A protein surface rich in carboxylates poses a chemical problem: those groups are well solvated by water, and a binder that covers them has to offer something in exchange. The site considered here, on a protein disulfide oxidoreductase from Shewanella sp. SNU WT4, combines an acidic loop, a helix bearing both kinds of charge, and a patch of nonpolar residues. The binder is a nanobody. Every structure and every verdict on binding below is computed, not measured.

The target sequence, which may be a single domain of the protein: MFLISTYMQRHMISGAAPELSGQTSLHAPFILQSDPEPTLIYFWGTWCPACRMTSPAVNDLSKDNAVVSVAVSSGSNDDINQFMLSHDYQFAVINDDGELSKRWGAHALPAIYIVKQGEVQWVTSGVTSGWGLKVRMWLSQWL

The starting nanobody: EVQLVESGGGVVQPGGSLRLSCVASRIISSPYPTAWYRQTPGNQRDWLATITARGKLRYADSVKGRFTVSRDNAKNTVYLQMNSLRPEDTALYYCRDRTRYYWGQGTLVTVSS

Co-folded model of the target and the binder:
Amino acid sequence: MFLISTYMQRHMISGAAPELSGQTSLHAPFILQSDPEPTLIYFWGTWCPACRMTSPAVNDLSKDNAVVSVAVSSGSNDDINQFMLSHDYQFAVINDDGELSKRWGAHALPAIYIVKQGEVQWVTSGVTSGWGLKVRMWLSQWL
Amino acid sequence: EVQLVESGGGVVQPGGSLRLSCVASRIISSPYPTAWYRQTPGNQRDWLATITARGKLRYADSVKGRFTVSRDNAKNTVYLQMNSLRPEDTALYYCRDRTRYYWGQGTLVTVSS
Repeated sequence: MFLISTYMQRHMISGAAPELSGQTSLHAPFILQSDPEPTLIYFWGTWCPACRMTSPAVNDLSKDNAVVSVAVSSGSNDDINQFMLSHDYQFAVINDDGELSKRWGAHALPAIYIVKQGEVQWVTSGVTSGWGLKVRMWLSQWL
Repeated sequence: EVQLVESGGGVVQPGGSLRLSCVASRIISSPYPTAWYRQTPGNQRDWLATITARGKLRYADSVKGRFTVSRDNAKNTVYLQMNSLRPEDTALYYCRDRTRYYWGQGTLVTVSS
């Protein structure tokens, strides 16, 4: 018997992480490194109501962990930056027209991947608790 | 637009010590996670250590016990204290903002007799 979350995740990438590179909405170049420290990758959109329930937890997590996000179909960099400012979010955002979300299999938002040493350690979709995310990041550092 | 500036690199003998500094070009009012990396020619940048916004410390196994990260919030500066340096520590050392993913331009550390 599969968990509901496992069924919803059936399209998400596992194994070797695809390339994630580009510029953040603040024009900083970003290339996903093969670090031994885990990185949380958060796919979301400014239009996504469920993402508003997840983004505060991701923002808090970014204080103690490596976080980068991908805003899907969320307008211009200025639109994204104004959204981030108005919500007091500080995690980095890569602006995506859909190519990165498709490459990663992040079709249902919000979607979260934890990557370590170039490998996807954990995936989820849908609203996830802040404590659940903290536990998963902590486990990923030890595994 | 924020730039990070590393300083404190130089030439040191094996067994010696150096302290590197990482300063943002603009003052950022809140602490942010900062990581140290190093790079030798032809290789990817290797992660060494992180100090998080809340002050948690993490170290790569290769430097644990020899390198120490600290932060002075009043000066908006992150330090990397490197002790017991070895020739294999010779590299270009970078700091990186882990919130906005800015890199510094690097400071060279050479460990040789």

Residues are numbered sequentially along each chain, not by an antibody scheme. At the start, the nanobody's CDR2 lies against target D60, K63 and D64 on the helix. Side chains from the framework, CDR2 and CDR3 meet the loop holding target D35, P36 and E37, while CDR3's Y101 rests on target F30, V67, V68 and A92. Each variant mutates the baseline, the best design so far, and is compared with it.

P33→A, in CDR1, leaves predicted binding about the same. The proline only grazes target S62 and K63, and alanine makes no consistent contact. The binder's T99 also slips off target Q90, at no evident cost. The proline seems to contribute little, and the baseline stays as it is.

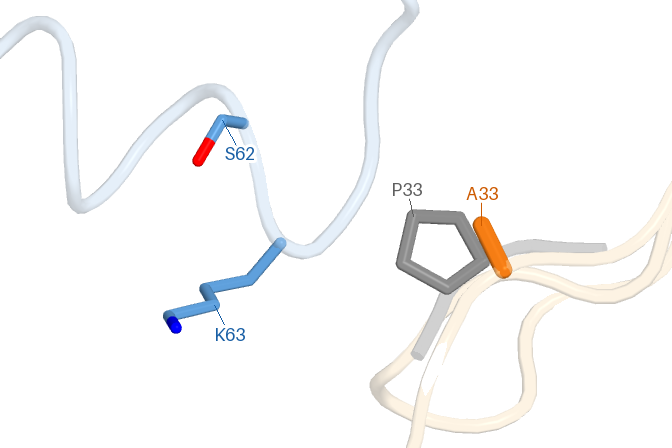
P33→A beside target S62 and K63, with the old side chain in gray, the new one in orange and target residues in blue. Throughout, dashed lines are the polar contacts of just the one model drawn; some don't hold up in repeat predictions, and the text doesn't count them.

R96→K, in CDR3, has a neutral predicted effect. Arginine brushes target F30, I31 and Q33, while lysine brushes only Q33. Neither forms a salt bridge, so the form of the positive charge probably matters little here. The mutation is not kept.

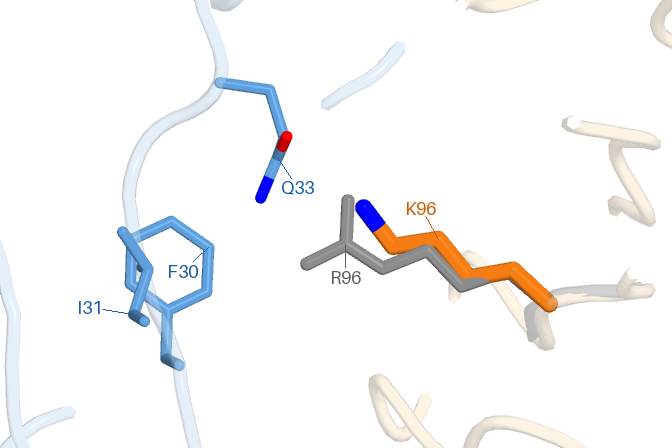
R96→K with target F30, I31 and Q33.

R98→K, also in CDR3, is predicted to strengthen binding. Arginine forms a salt bridge with target E37, and lysine keeps it while also pairing with target D35. The net charge is unchanged, so geometry is the likely explanation: lysine's compact ammonium group may fit between the carboxylates better than a broad, flat guanidinium does. This variant becomes the baseline.

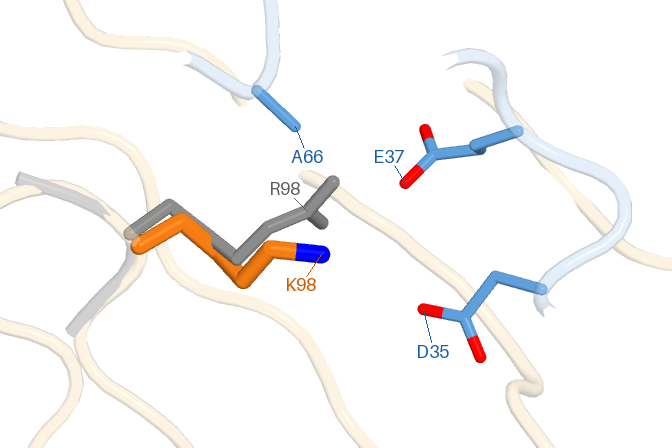
R98→K with target D35, E37 and A66.

With R54→K, in CDR2, the design is much less likely to bind, by the model. Arginine forms salt bridges with target D60 and D64, hydrogen-bonds to the D60 backbone, and lies against target K63 and D64. Lysine holds on to D64 alone. The binder's K56 loses D64 as well, although its P33 settles against target K63. Arginine's longer reach and multiple hydrogen-bond donors seem necessary to span this stretch of helix, so the baseline keeps it.

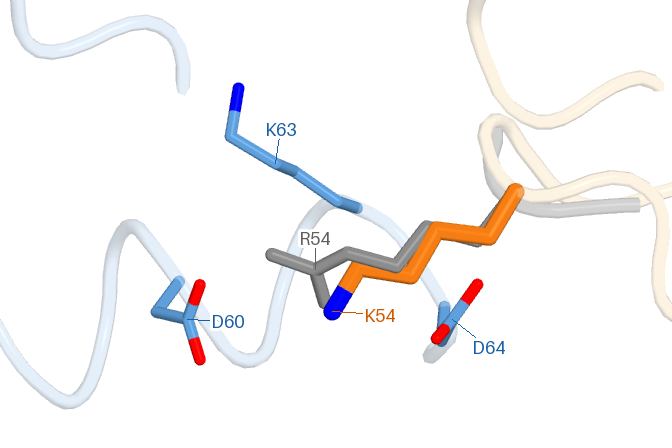
R54→K with target D60, K63 and D64.

R58→G is predicted to weaken binding. This CDR2 arginine links separate parts of the target, forming a salt bridge with E37, donating a hydrogen bond to the D64 backbone and leaning on Q141. Glycine, having no side chain, does none of this, and the binder's R54 also loses its bond to the target D60 backbone. The baseline is unchanged.

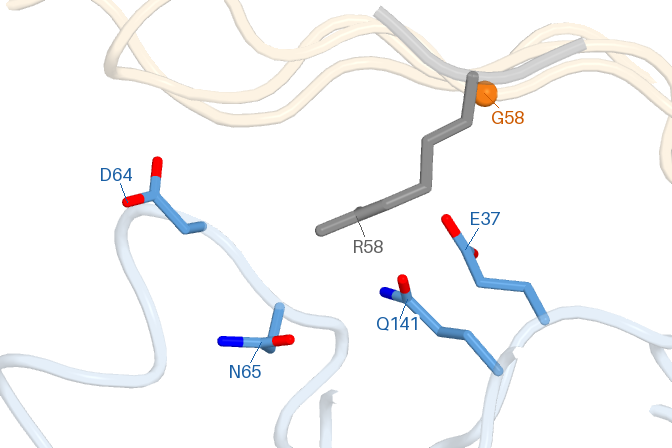
R58→G with target E37, D64, N65 and Q141.

For R58→Y, the predicted effect is strongly negative. The model cannot place this variant on the target with any confidence, so there are no new contacts to read. A rigid, uncharged ring may be unable to follow arginine's path between target E37 and D64, but that is conjecture. The mutation is discarded.

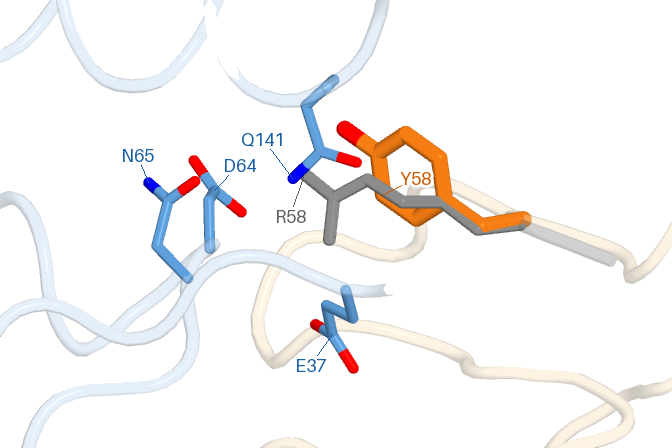
R58→Y with target E37, D64, N65 and Q141.

A53→D, in CDR2, is predicted to weaken binding sharply. Alanine sits against target K63, and their backbones share a hydrogen bond. Aspartate preserves both features and adds a salt bridge to K63. Elsewhere, binder W47, R54 and R100 gain contacts, but binder K98 loses target D35 and binder R58 loses target Q141. The contacts alone do not clearly explain so large a drop. Possibly a carboxylate near target D60 and D64 costs more in repulsion and lost solvation than the lysine repays. Alanine stays.

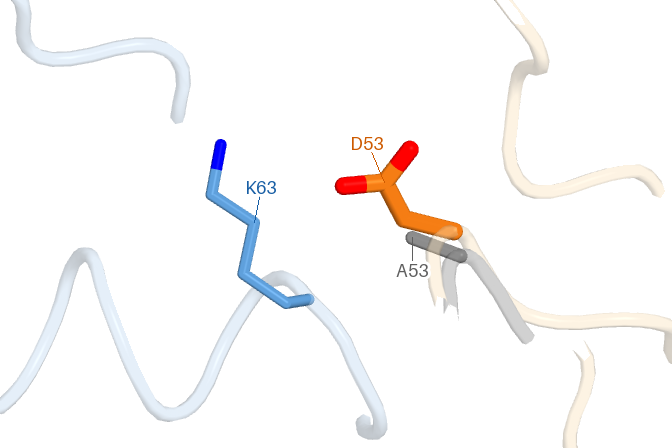
A53→D with target K63.

R58→E makes binding far less likely, by the model, and no reliable bound arrangement emerges. Arginine pairs with target E37 and donates to the backbone of target D64. Glutamate would bring negative charge to those same electron-rich partners, making repulsion a plausible cause. It is not carried forward.

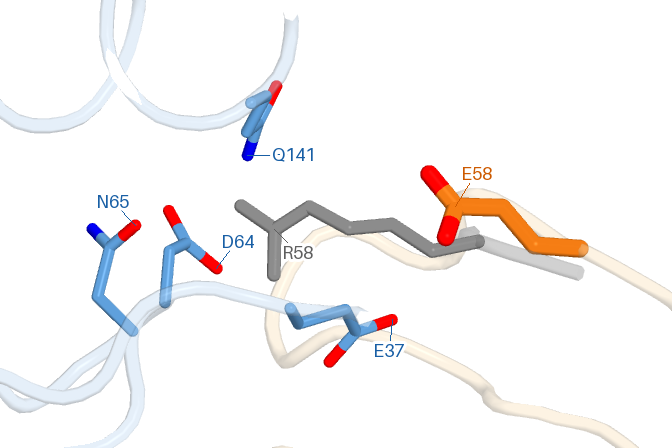
R58→E with target E37, D64, N65 and Q141.

The predicted effect of R58→L is negative. Leucine rests against target E37 but supplies neither the salt bridge nor the hydrogen bond to the target D64 backbone, and it does not engage target Q141. Binder W47 gains contact with target D35, while binder K56 lets go of D64. Nonpolar contact appears to be a poor exchange for arginine's polar bonds, and the baseline stands.

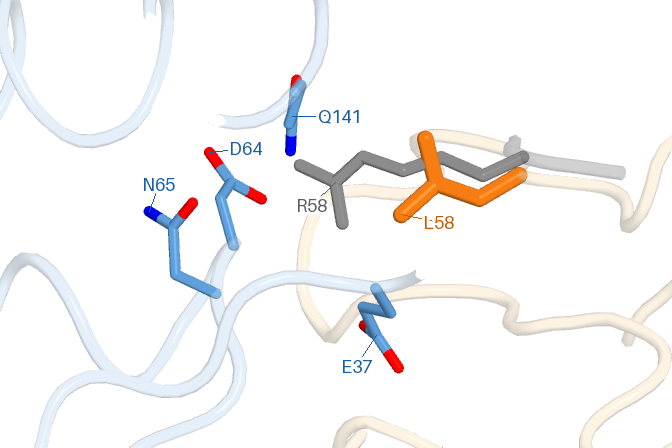
R58→L with target E37, D64, N65 and Q141.

R54→V is predicted to weaken binding greatly. Valine touches target D64, with a hydrogen bond through the binder's backbone, but arginine's salt bridges and its hold on target D60 are gone. As with lysine here, binder K56 loses D64 and binder P33 moves against target K63. A short, neutral side chain presumably cannot span the helix's acidic residues, and it is not adopted.

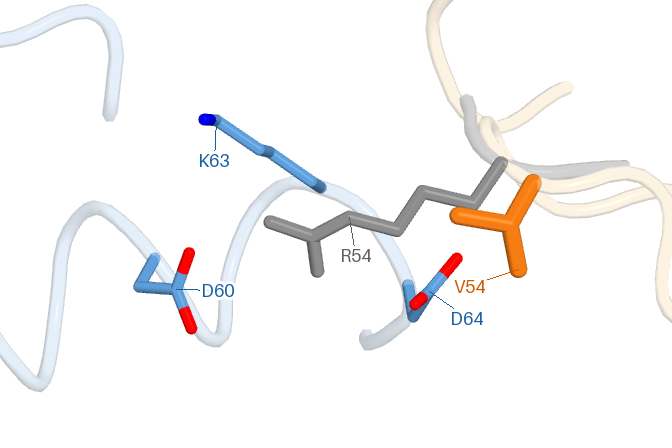
R54→V with target D60, K63 and D64.

With T50→S, in CDR2, the predicted effect is large and negative. Both residues hydrogen-bond to target E37, so the direct contact does not explain it. The losses lie elsewhere: binder R54 gives up the target D60 backbone, and binder K56 gives up target D64. Threonine's methyl group may help hold its hydroxyl and the neighboring loop in position. The baseline retains threonine.

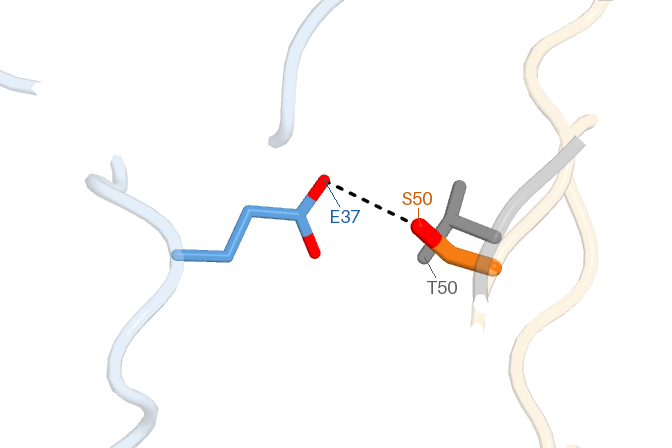
T50→S with target E37.

T50→K leaves the design much less likely to bind, by the model. Lysine replaces the hydrogen bond to target E37 with a salt bridge and lies against that residue. However, binder R58 loses the target D64 backbone and Q141, and binder T99 loses target Q90. E37 already pairs with binder R58 and K98, so another long cation may crowd them. Taken with serine, this suggests that threonine's particular shape supports its neighbors, and it remains in place.

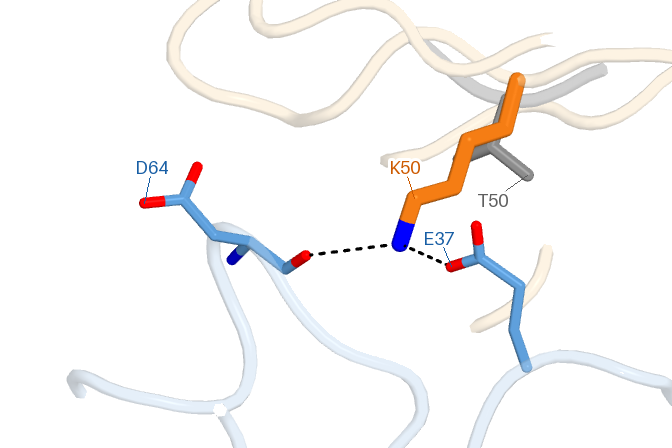
T50→K with target E37 and D64.

Y102→N, in CDR3, is predicted to weaken binding. The tyrosine lies against target A28, which asparagine hardly reaches. A broad ring probably covers this small nonpolar side chain better than a short polar amide can. The baseline keeps its tyrosine.

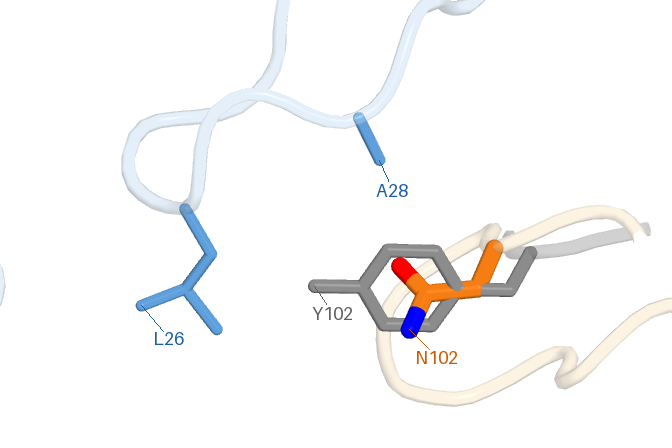
Y102→N with target L26 and A28.

For R54→Q, the model predicts much weaker binding. Glutamine touches and hydrogen-bonds to target D64, but forms no salt bridge and does not engage target D60. Binder P33 again meets target K63, and binder K56 no longer lies snugly against D64. Lysine, valine and glutamine all keep D64 while losing D60 and their own contact with K63, which points to spanning the helix as arginine's key contribution. Glutamine is set aside.

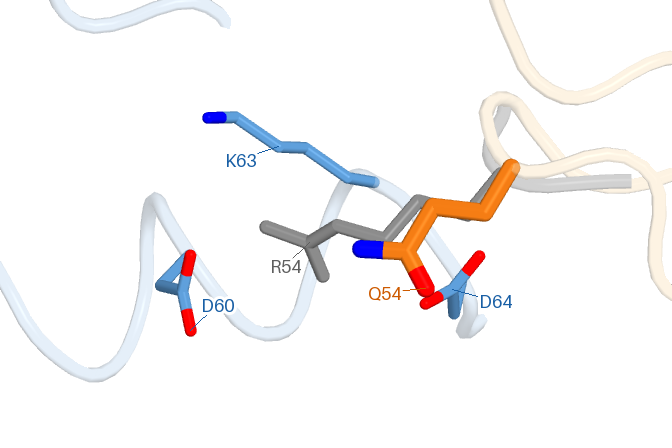
R54→Q with target D60, K63 and D64.

R58→K has a negative predicted effect. Lysine preserves both the salt bridge to target E37 and the hydrogen bond to the target D64 backbone, losing only the contact with target Q141. Charge alone is evidently not enough. Arginine's larger, flat end may serve these partners with better geometry while also reaching Q141, and it stays in the baseline.

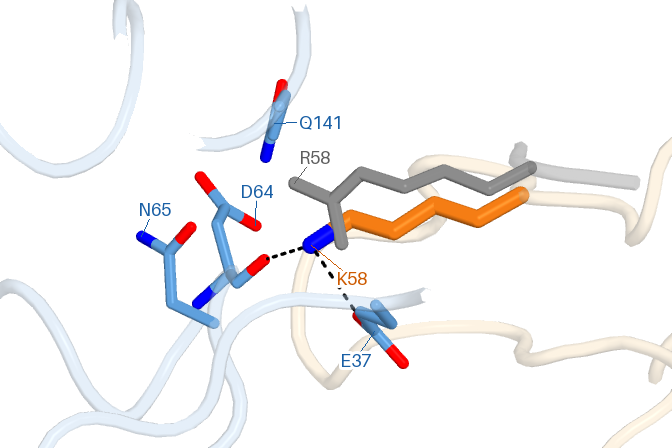
R58→K with target E37, D64, N65 and Q141.

P33→I makes binding more likely, by the model. Where proline only skims target S62 and K63, isoleucine nestles against target K63, D64 and N65. There are costs: binder T99 loses target Q90 and its backbone hydrogen bond with target A92, and binder Y37 sits less closely against target D35, though it keeps its hydrogen bond. Since alanine at position 33 changes little, the gain probably comes from filling space rather than from removing proline. Even charged and polar residues have carbon atoms that a nonpolar side chain can rest on. This variant becomes the baseline, carrying R98→K with it.

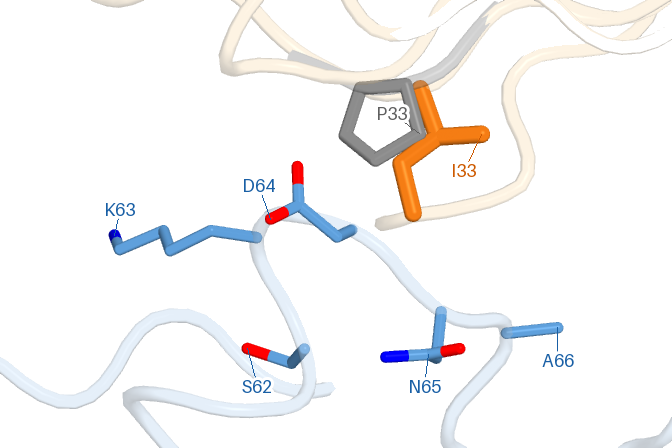
P33→I with target S62, K63, D64, N65 and A66.

A53→V produces no appreciable change in predicted binding. Like alanine, valine lies against target K63 and keeps the hydrogen bond between backbones. That bond needs no particular side chain, and tolerance of valine suggests that aspartate's problem here is its charge more than its size. The baseline keeps alanine.

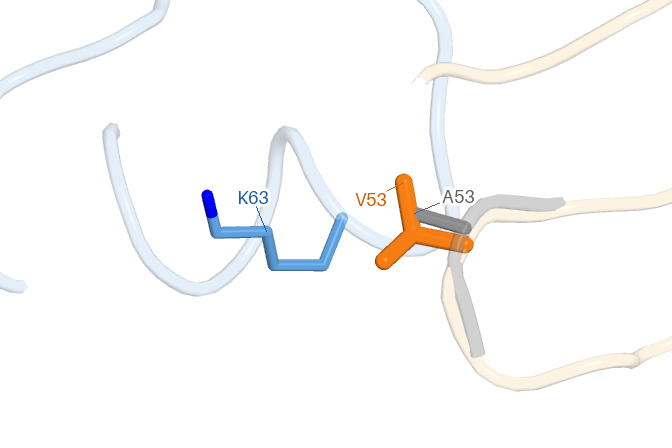
A53→V with target K63.

The best design overall is P33→I + R98→K, which is predicted to bind much more strongly than the starting nanobody and has a confidently modelled interface.

Its sequence: EVQLVESGGGVVQPGGSLRLSCVASRIISSPYITAWYRQTPGNQRDWLATITARGKLRYADSVKGRFTVSRDNAKNTVYLQMNSLRPEDTALYYCRDKTRYYWGQGTLVTVSS

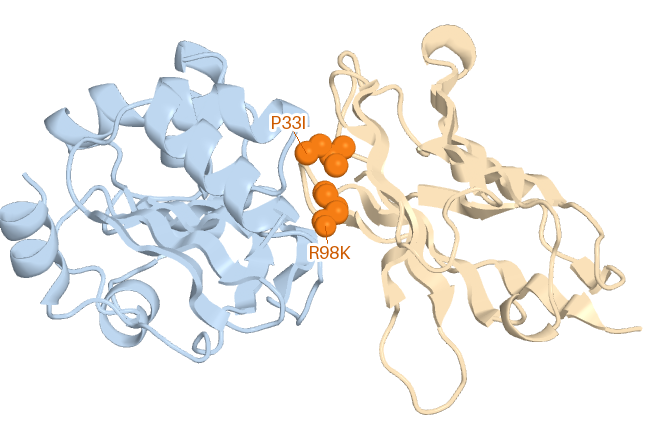
The whole final complex, with the target in pale blue, the binder in pale orange and the side chains that differ from the start as orange spheres.

For this target, the predictions favor positive charges whose shapes match particular acidic partners. The binder does best with arginine at 54 to span target D60 and D64, arginine at 58 to join target E37, the D64 backbone and Q141, and lysine at 98 to pair with target D35 and E37. Around these, the model prefers threonine at 50 beside target E37, isoleucine at 33 against target K63 to N65, a small neutral residue at 53, and tyrosine at 102 over target A28. Binder Y37, W47, T52, K56 and Y101 also contact the target, but their preferences are untested, while position 96 accepts either arginine or lysine.

The predictions argue against acidic residues at binder positions 53 and 58, against shrinking 50 or 102, and against putting lysine at 50. They also caution against treating lysine and arginine as interchangeable, or trusting a new salt bridge without checking which neighboring contacts are lost with it.